The target is a TIR domain-containing protein from rosids.

Target sequence: MAWSTSSSTPQQKHEVFLSFRGEDTRYSFTSHLHATLTRLEVGTYIDYNLQRGDEISSALLRAIEEAQLSIVIFSKNYGNSKWCLDELVKILECKKIKGQIVLPIFYDIEASHVRNQTGSYAEAFVKHEERFQGNLAKVQKWREALREAANLSGWDCSVNR

Starting minibinder sequence: SELEIIIVAALIKGELELNLEELEEKQAAGEADDPDEMEYTMQELKKMIKKLRDHLEAWARNN

In silico complex, binder last:
Amino acid sequence: MAWSTSSSTPQQKHEVFLSFRGEDTRYSFTSHLHATLTRLEVGTYIDYNLQRGDEISSALLRAIEEAQLSIVIFSKNYGNSKWCLDELVKILECKKIKGQIVLPIFYDIEASHVRNQTGSYAEAFVKHEERFQGNLAKVQKWREALREAANLSGWDCSVNR
Amino acid sequence: SELEIIIVAALIKGELELNLEELEEKQAAGEADDPDEMEYTMQELKKMIKKLRDHLEAWARNN
């Protein structure tokens, strides 16, 4: 008898990918969201931003590609992180190519600061433009990704501080 | 807070429902690139939507 095959994705596929800056939300909003999704048995990939090196791993890229939905938690220091910005570019690429759902959450930060790279994002991008002088096209890609993401329907999660 | 997480769960459910509607329209039109993969994806979306719906309804009943 021939082996029966199915077109189903592997059981290790994650339905939700969480993109966030650990410094800002790892032990607060993001951990609570992750715990709830886990309790509901929604498979969730969470990137704690503990990577070393200059490039996103192939495993991380695959997790982004395979997700049904990516939640992007924008916060004060998200724009400082090359790795977060590279994740964002990939997430938006998957949205364009595969129709992946993207849900931005603006956690205690103005959506306009993300959209226009003002406030803490302005300072972040001064540093990026200095650091990546030989590849300003990449920095421009990051700016365009932030603008695109900030224009999506999302949720302004302002925490009273 | 619990309310913040409930709001996100509701937003996730809404986005998944819109995606499912789009796939159902493509399926009805015969426009699937890979019909078996589309059907699997639709089934997974329905499962997630049900889990989120049940959670939100339980929360509403208790609040």

All structures and binding changes here come from computational prediction, and none is measured.

## Step 1: Glu44

Problem: The binder's Glu44 sits on helix 2, near the like-charged target Glu15. What does arginine in its place do?

Solution: Predicted binding is stronger, and this variant becomes the baseline. Arg44 forms a salt bridge with target Glu15 and rests against target Lys13. Turning repulsion into attraction probably explains the gain.

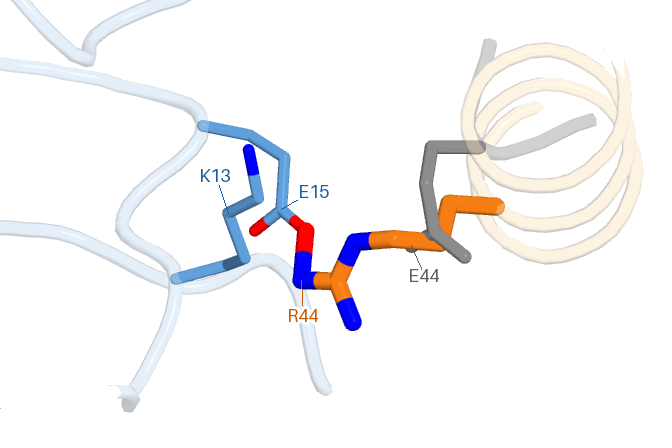
Arginine (orange) in place of the binder's Glu44 (gray), with target Lys13 and Glu15 (blue). Only one of the repeated predictions is pictured each time, with dashes for its possible hydrogen bonds; a bond that most other predictions lack is treated as absent in the text.

## Step 2: Lys51

Problem: On binder helix 2, Lys51 touches target Leu40 and forms a salt bridge with target Glu41. How does arginine compare?

Solution: It ranks about the same, so lysine stays. Arginine makes the same contacts, suggesting that either positive side chain serves.

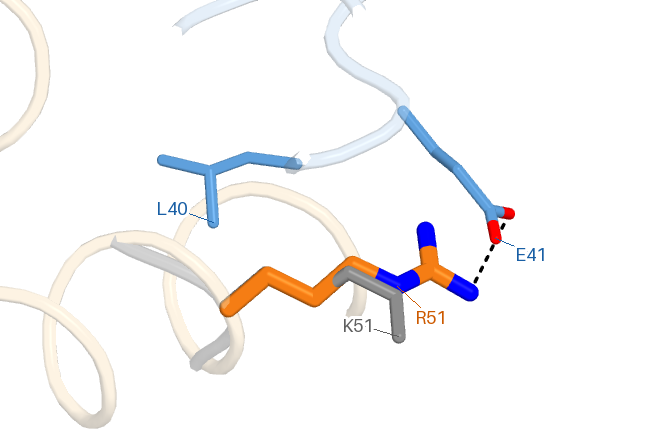
Arginine in place of binder Lys51, with target Leu40 and Glu41.

## Step 3: Ile12

Problem: Ile12, on binder helix 1, nestles against target Leu37, Leu69 and Ile71. What happens with tyrosine in its place?

Solution: The variant is predicted to bind worse and is dropped. The binder adopts a different pose, with Tyr12 against target Trp155. A rigid ring with a polar tip may fit the original hydrophobic patch poorly.

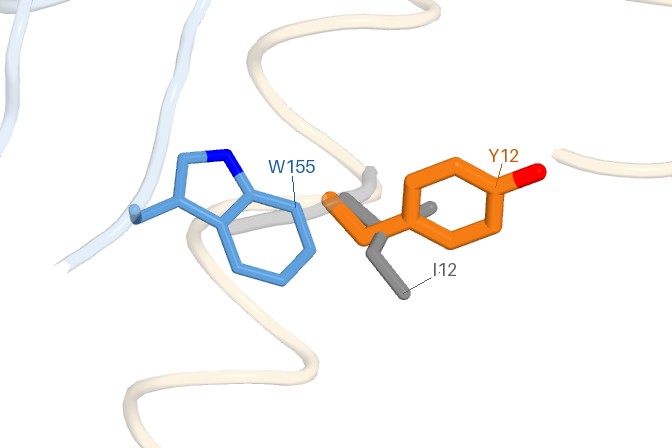
Tyrosine in place of binder Ile12, with target Trp155 and the baseline binder overlaid on the variant's pose.

## Step 4: Asn19

Problem: Asn19, on binder helix 1, hydrogen-bonds to target Gln68 and touches target Ile101. How does lysine fare here?

Solution: This mutation is expected to help and joins the baseline. Lys19 keeps the Ile101 contact and bonds instead to the backbone of target Gly99, which its greater length probably brings within reach.

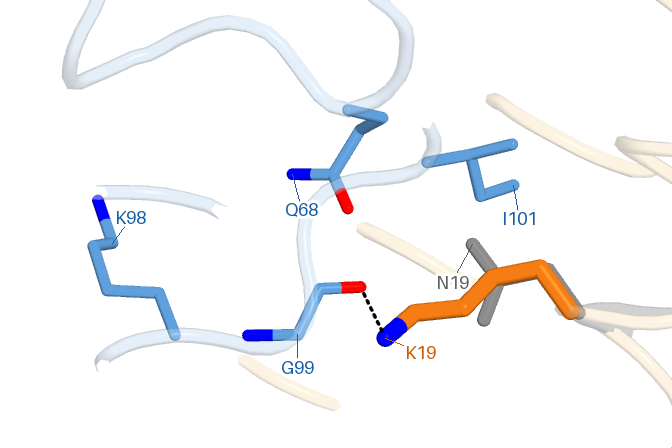
Lysine in place of binder Asn19, with target Gln68, Lys98, Gly99 and Ile101.

## Step 5: Tyr40

Problem: Tyr40, on binder helix 2, has no consistent contact with the target. Does arginine in its place matter?

Solution: Predicted binding is essentially unchanged, and the baseline stands. Arg40 finds no lasting partner on the target either.

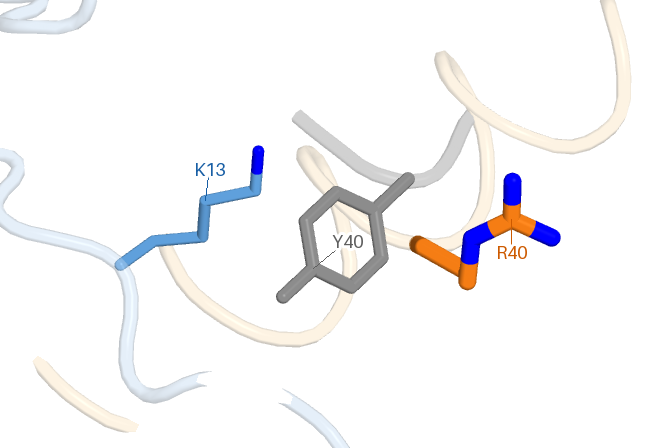
Arginine in place of binder Tyr40, with target Lys13.

## Step 6: Val8

Problem: Val8, on binder helix 1, lies among target Phe29, Leu33, Ile105 and Trp155. What does isoleucine do there?

Solution: It is predicted to impair binding, so valine stays. Ile8 touches the same residues, but binder Ile12 loses target Leu37. The extra carbon may nudge the helix and disturb nearby packing.

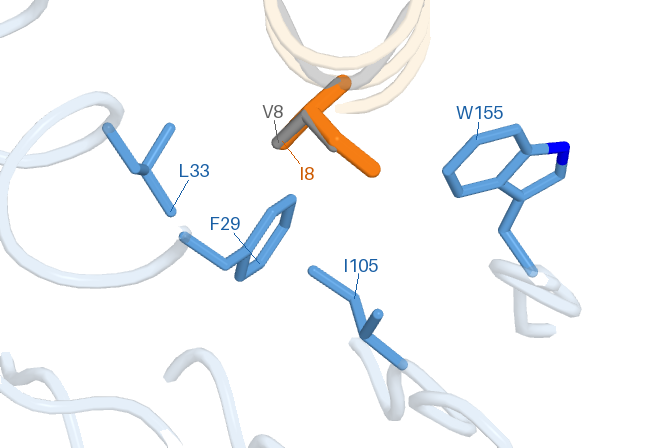
Isoleucine in place of binder Val8, with target Phe29, Leu33, Ile105 and Trp155.

## Step 7: Ile12

Problem: What about tryptophan in place of the binder's Ile12, which contacts target Leu37, Leu69 and Ile71?

Solution: Predicted binding is far weaker, and the mutation is discarded. Trp12 reaches target Val16 and Val42 but loses Ile71, while binder Val8 parts from target Leu33. The bulky ring likely keeps helix 1 from settling.

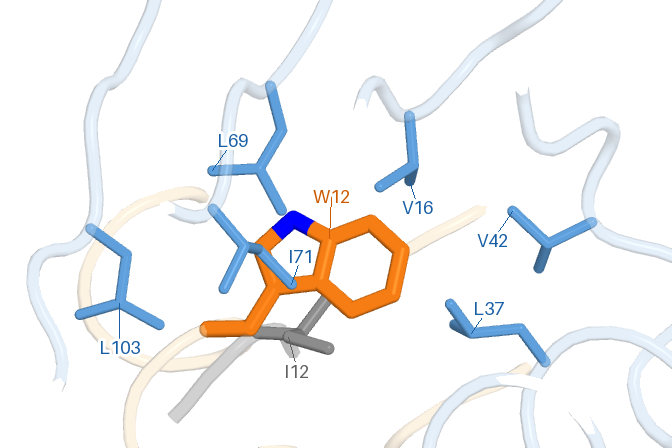
Tryptophan in place of binder Ile12, with target Val16, Leu37, Val42, Leu69 and Ile71.

## Step 8: Tyr40

Problem: The binder's Tyr40 still lacks a regular target partner. How does tryptophan compare?

Solution: The ranking hardly moves, so tyrosine remains. Even this larger ring makes no persistent contact, suggesting that the position lies outside the interface.

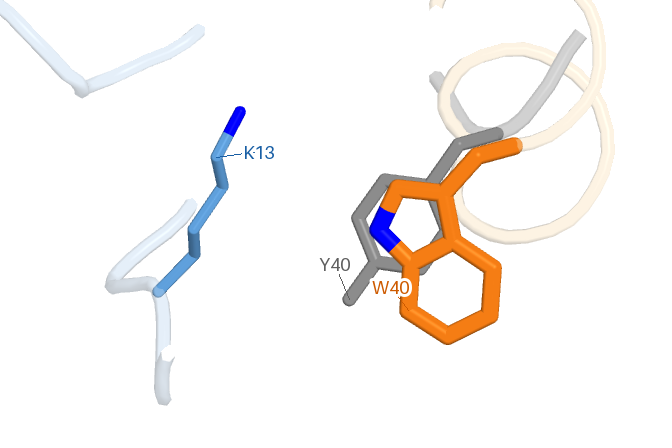
Tryptophan in place of binder Tyr40, with target Lys13.

## Step 9: Val8

Problem: What follows from tryptophan in place of the binder's Val8, amid target Phe29, Leu33, Ile105 and Trp155?

Solution: The variant ranks about level and is not adopted. The binder shifts, and Trp8 exchanges target Trp155 for Thr36. New contacts from binder Ile5 and Ala9 to target Leu40 may offset the losses, a compensation not seen with isoleucine.

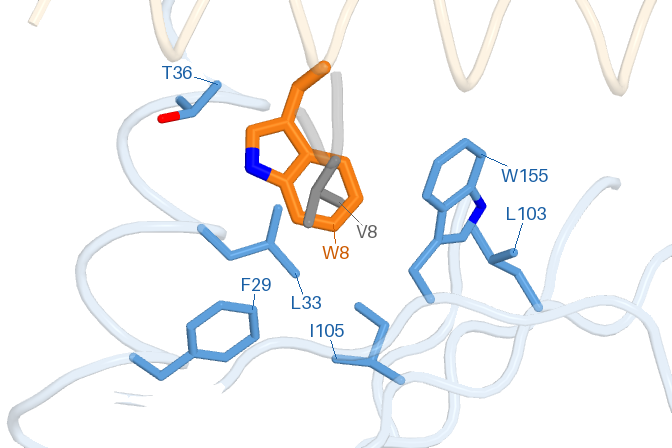
Tryptophan in place of binder Val8, with target Phe29, Leu33, Thr36, Ile105 and Trp155.

## Step 10: Leu52

Problem: Leu52, on binder helix 2, only grazes target Leu40. What does lysine in its place do?

Solution: It is expected to hurt greatly, so leucine stays. The variant cannot be placed reliably on the target, leaving no contacts to interpret. Leucine may support the packing between the binder's helices, where a charge would be costly.

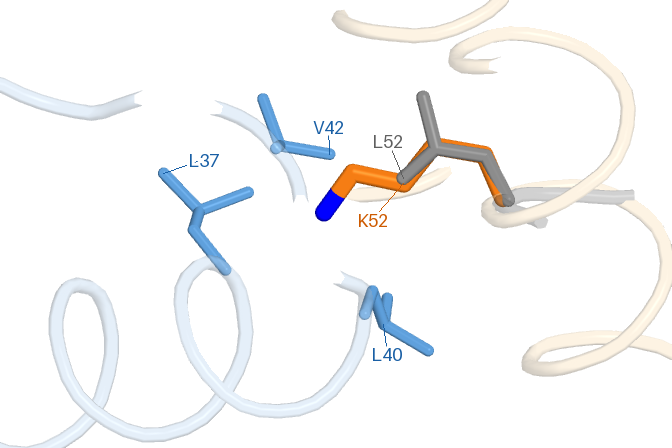
Lysine in place of binder Leu52, overlaid on the baseline pose, with target Leu37, Leu40 and Val42.

## Step 11: Thr41

Problem: Thr41, on binder helix 2, leans on target Gln68. How does isoleucine fare?

Solution: Predicted binding is similar, and the baseline holds. Ile41 only brushes Gln68, so this contact appears to contribute little.

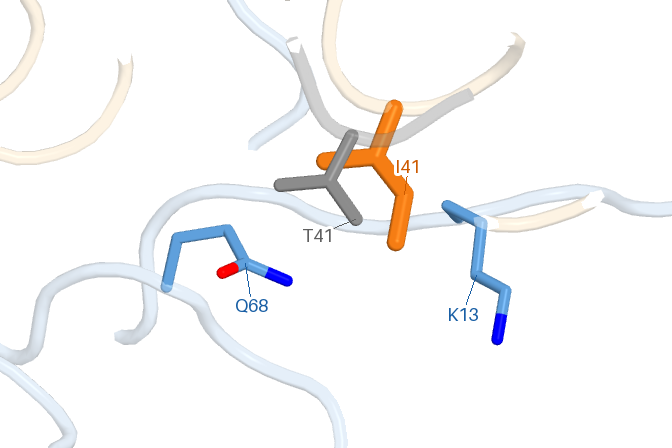
Isoleucine in place of binder Thr41, with target Lys13 and Gln68.

## Step 12: Leu18

Problem: Leu18, on binder helix 1, makes no sustained target contact. What happens with valine in its place?

Solution: The two rank about equally, and leucine is retained. Valine also stays clear of the target, which probably explains the indifference.

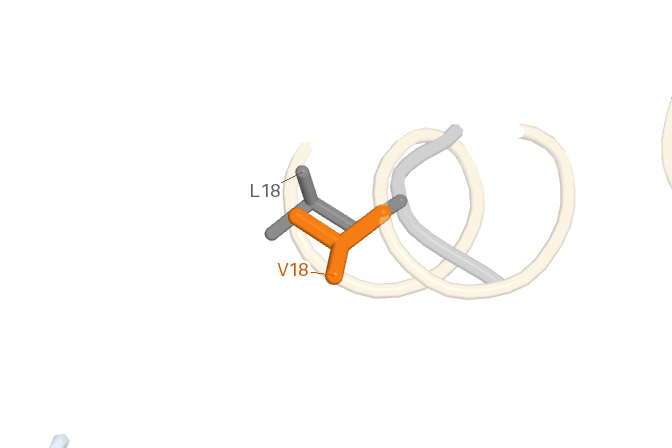
Valine in place of binder Leu18, with no target residue near enough to show.

## Step 13: Glu15

Problem: The binder's own Glu15, on helix 1, lies against target Ile101. What does valine change?

Solution: Little changes in predicted binding, so glutamate stays. Val15 adds a contact with target Leu69, but binder Lys19 loses target Ile101. Gains and losses may cancel.

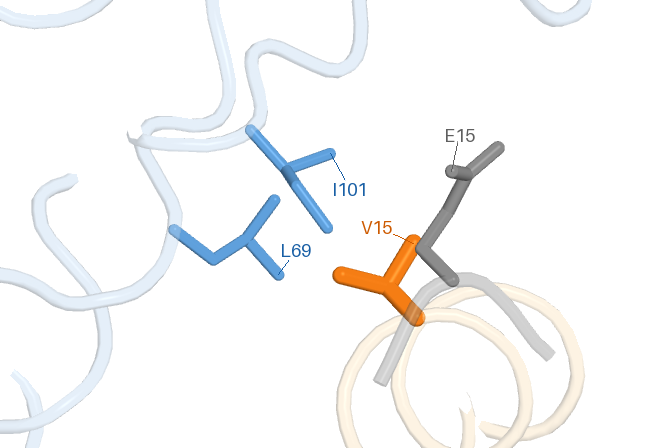
Valine in place of binder Glu15, with target Leu69 and Ile101.

## Step 14: Leu52

Problem: What about glycine in place of the binder's Leu52, which lightly touches target Leu40?

Solution: This variant ranks far lower and is set aside. Gly52 also just skims Leu40, so direct contact does not explain the drop. Like lysine, glycine removes a hydrophobic side chain that may brace the binder, and it also tends to destabilize helices.

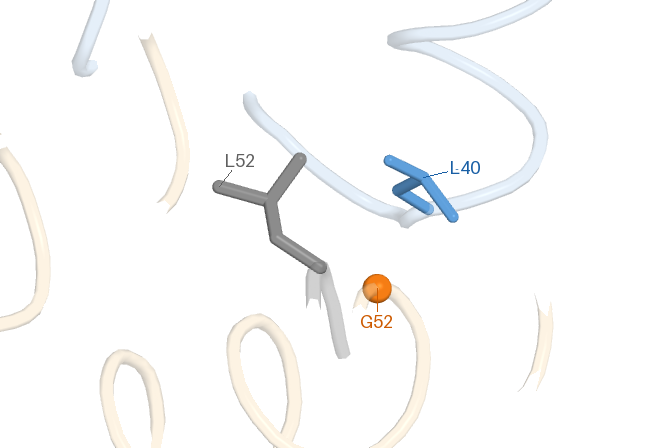
Glycine in place of binder Leu52, with target Leu40.

## Step 15: His55

Problem: His55, on binder helix 2, rests on target Leu40. How does glutamine compare?

Solution: Predicted binding is weaker, so histidine remains. Gln55 still meets Leu40, but binder Ile12 and Met48 lose target Leu37 and Val42, respectively. The flat histidine ring may seat the binder better than a flexible amide.

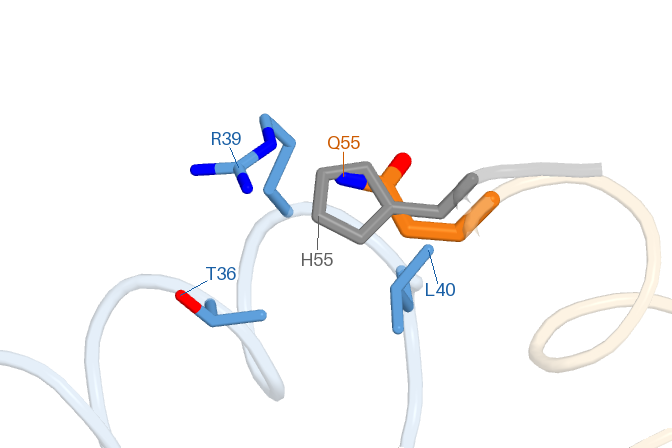
Glutamine in place of binder His55, with target Thr36, Arg39 and Leu40.

## Step 16: Ile12

Problem: What does methionine do in place of the binder's Ile12, against target Leu37, Leu69 and Ile71?

Solution: The variant is predicted to bind far better and becomes the baseline. Met12 keeps those partners, while binder Leu11 gains target Leu103, binder Leu16 gains target Ile101, and binder Arg44 hydrogen-bonds to the backbone of target Glu66. A flexible, unbranched chain probably molds to this patch better than isoleucine or a ring, letting its neighbors settle too.

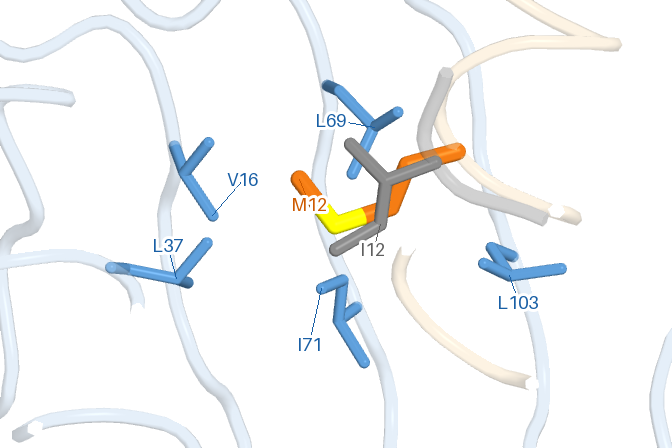
Methionine in place of binder Ile12, with target Val16, Leu37, Leu69, Ile71 and Leu103.

## Step 17: Lys51

Problem: The binder's Lys51 now touches target Glu41 and Val42, hydrogen-bonding to the Glu41 backbone. How does isoleucine fare?

Solution: It ranks much the same and is not carried forward. Ile51 lies against target Leu40 and Val42, and this hydrophobic contact may make up for the lost bond.

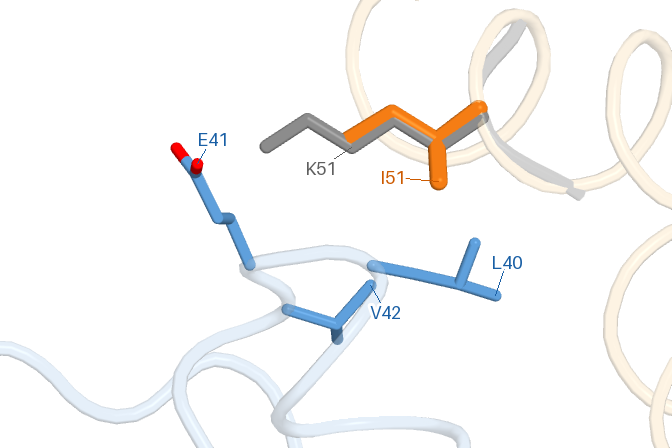
Isoleucine in place of binder Lys51, with target Leu40, Glu41 and Val42.

## Step 18: Ile5

Problem: Ile5, on binder helix 1, contacts target Phe29, His32, Leu33 and Thr36. What happens with tyrosine in its place?

Solution: Binding is expected to stay about the same, so isoleucine is kept. Tyr5 meets the same residues, suggesting that this site has room for a ring.

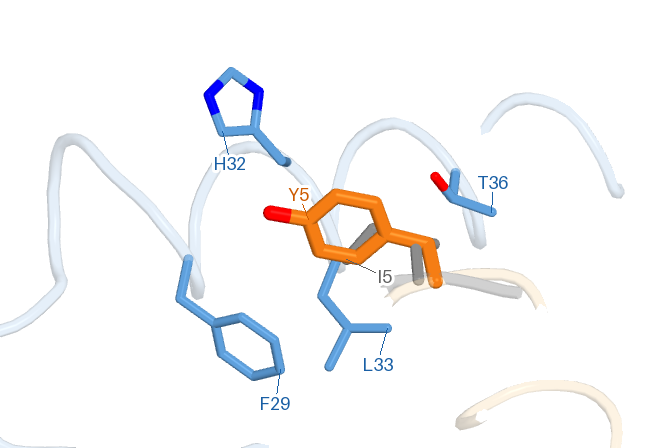
Tyrosine in place of binder Ile5, with target Phe29, His32, Leu33 and Thr36.

## Step 19: Leu45

Problem: Leu45, on binder helix 2, sits against target Gln68. What does glutamine do there?

Solution: Predicted binding holds steady, and leucine stays. Gln45 hydrogen-bonds to Gln68, apparently an even trade for the packing it gives up.

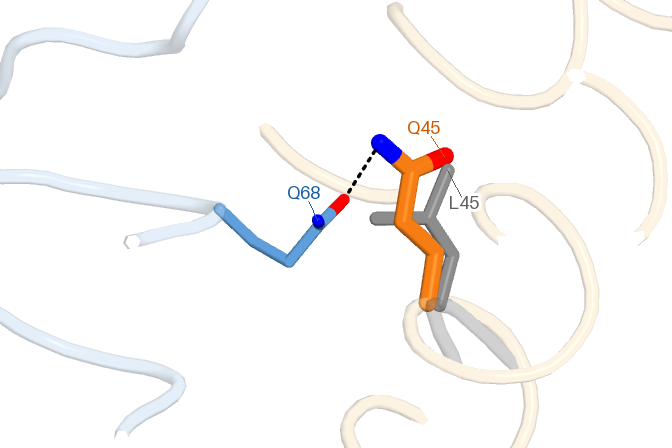
Glutamine in place of binder Leu45, with target Gln68.

## What the predictions favor

The best design, from step 16, carries methionine in place of Ile12, lysine in place of Asn19 and arginine in place of Glu44. It ranks far higher than the start, and its interface is predicted with confidence.

Final sequence: SELEIIIVAALMKGELELKLEELEEKQAAGEADDPDEMEYTMQRLKKMIKKLRDHLEAWARNN

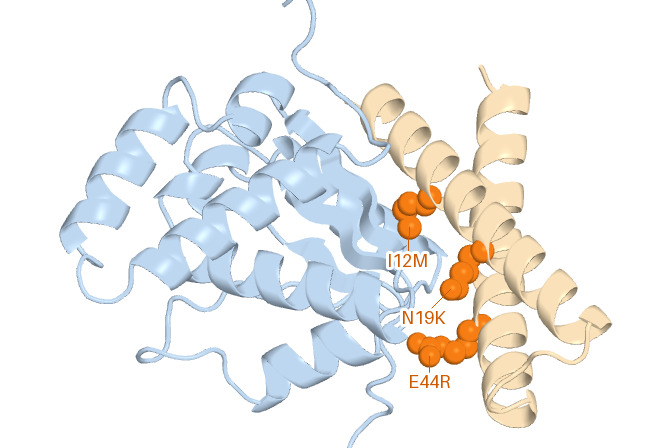
The final complex, with the target pale blue, the binder pale orange and the mutated side chains as orange spheres.

The predictions favor a hydrophobic face on binder helix 1, where Ile5, Val8, Leu11, Met12 and Leu16 cover a target surface that includes Phe29, Leu33, Leu37, Leu69, Ile71 and Trp155. Position 12 does best with flexible methionine. Small valine suffices at 8, and position 5 accepts isoleucine or tyrosine.

Around that face, they favor arginine at binder position 44 opposite target Glu15, lysine at 19 reaching the backbone of target Gly99, and histidine at 55 against target Leu40. Binder Leu52 is worth keeping despite its slight contact. The mutations tried at binder positions 15, 18, 40, 41, 45 and 51 make little predicted difference.

In the binder, the predictions argue against aromatic rings at 12, isoleucine at 8, a negative charge at 44, glutamine at 55, and lysine or glycine at 52.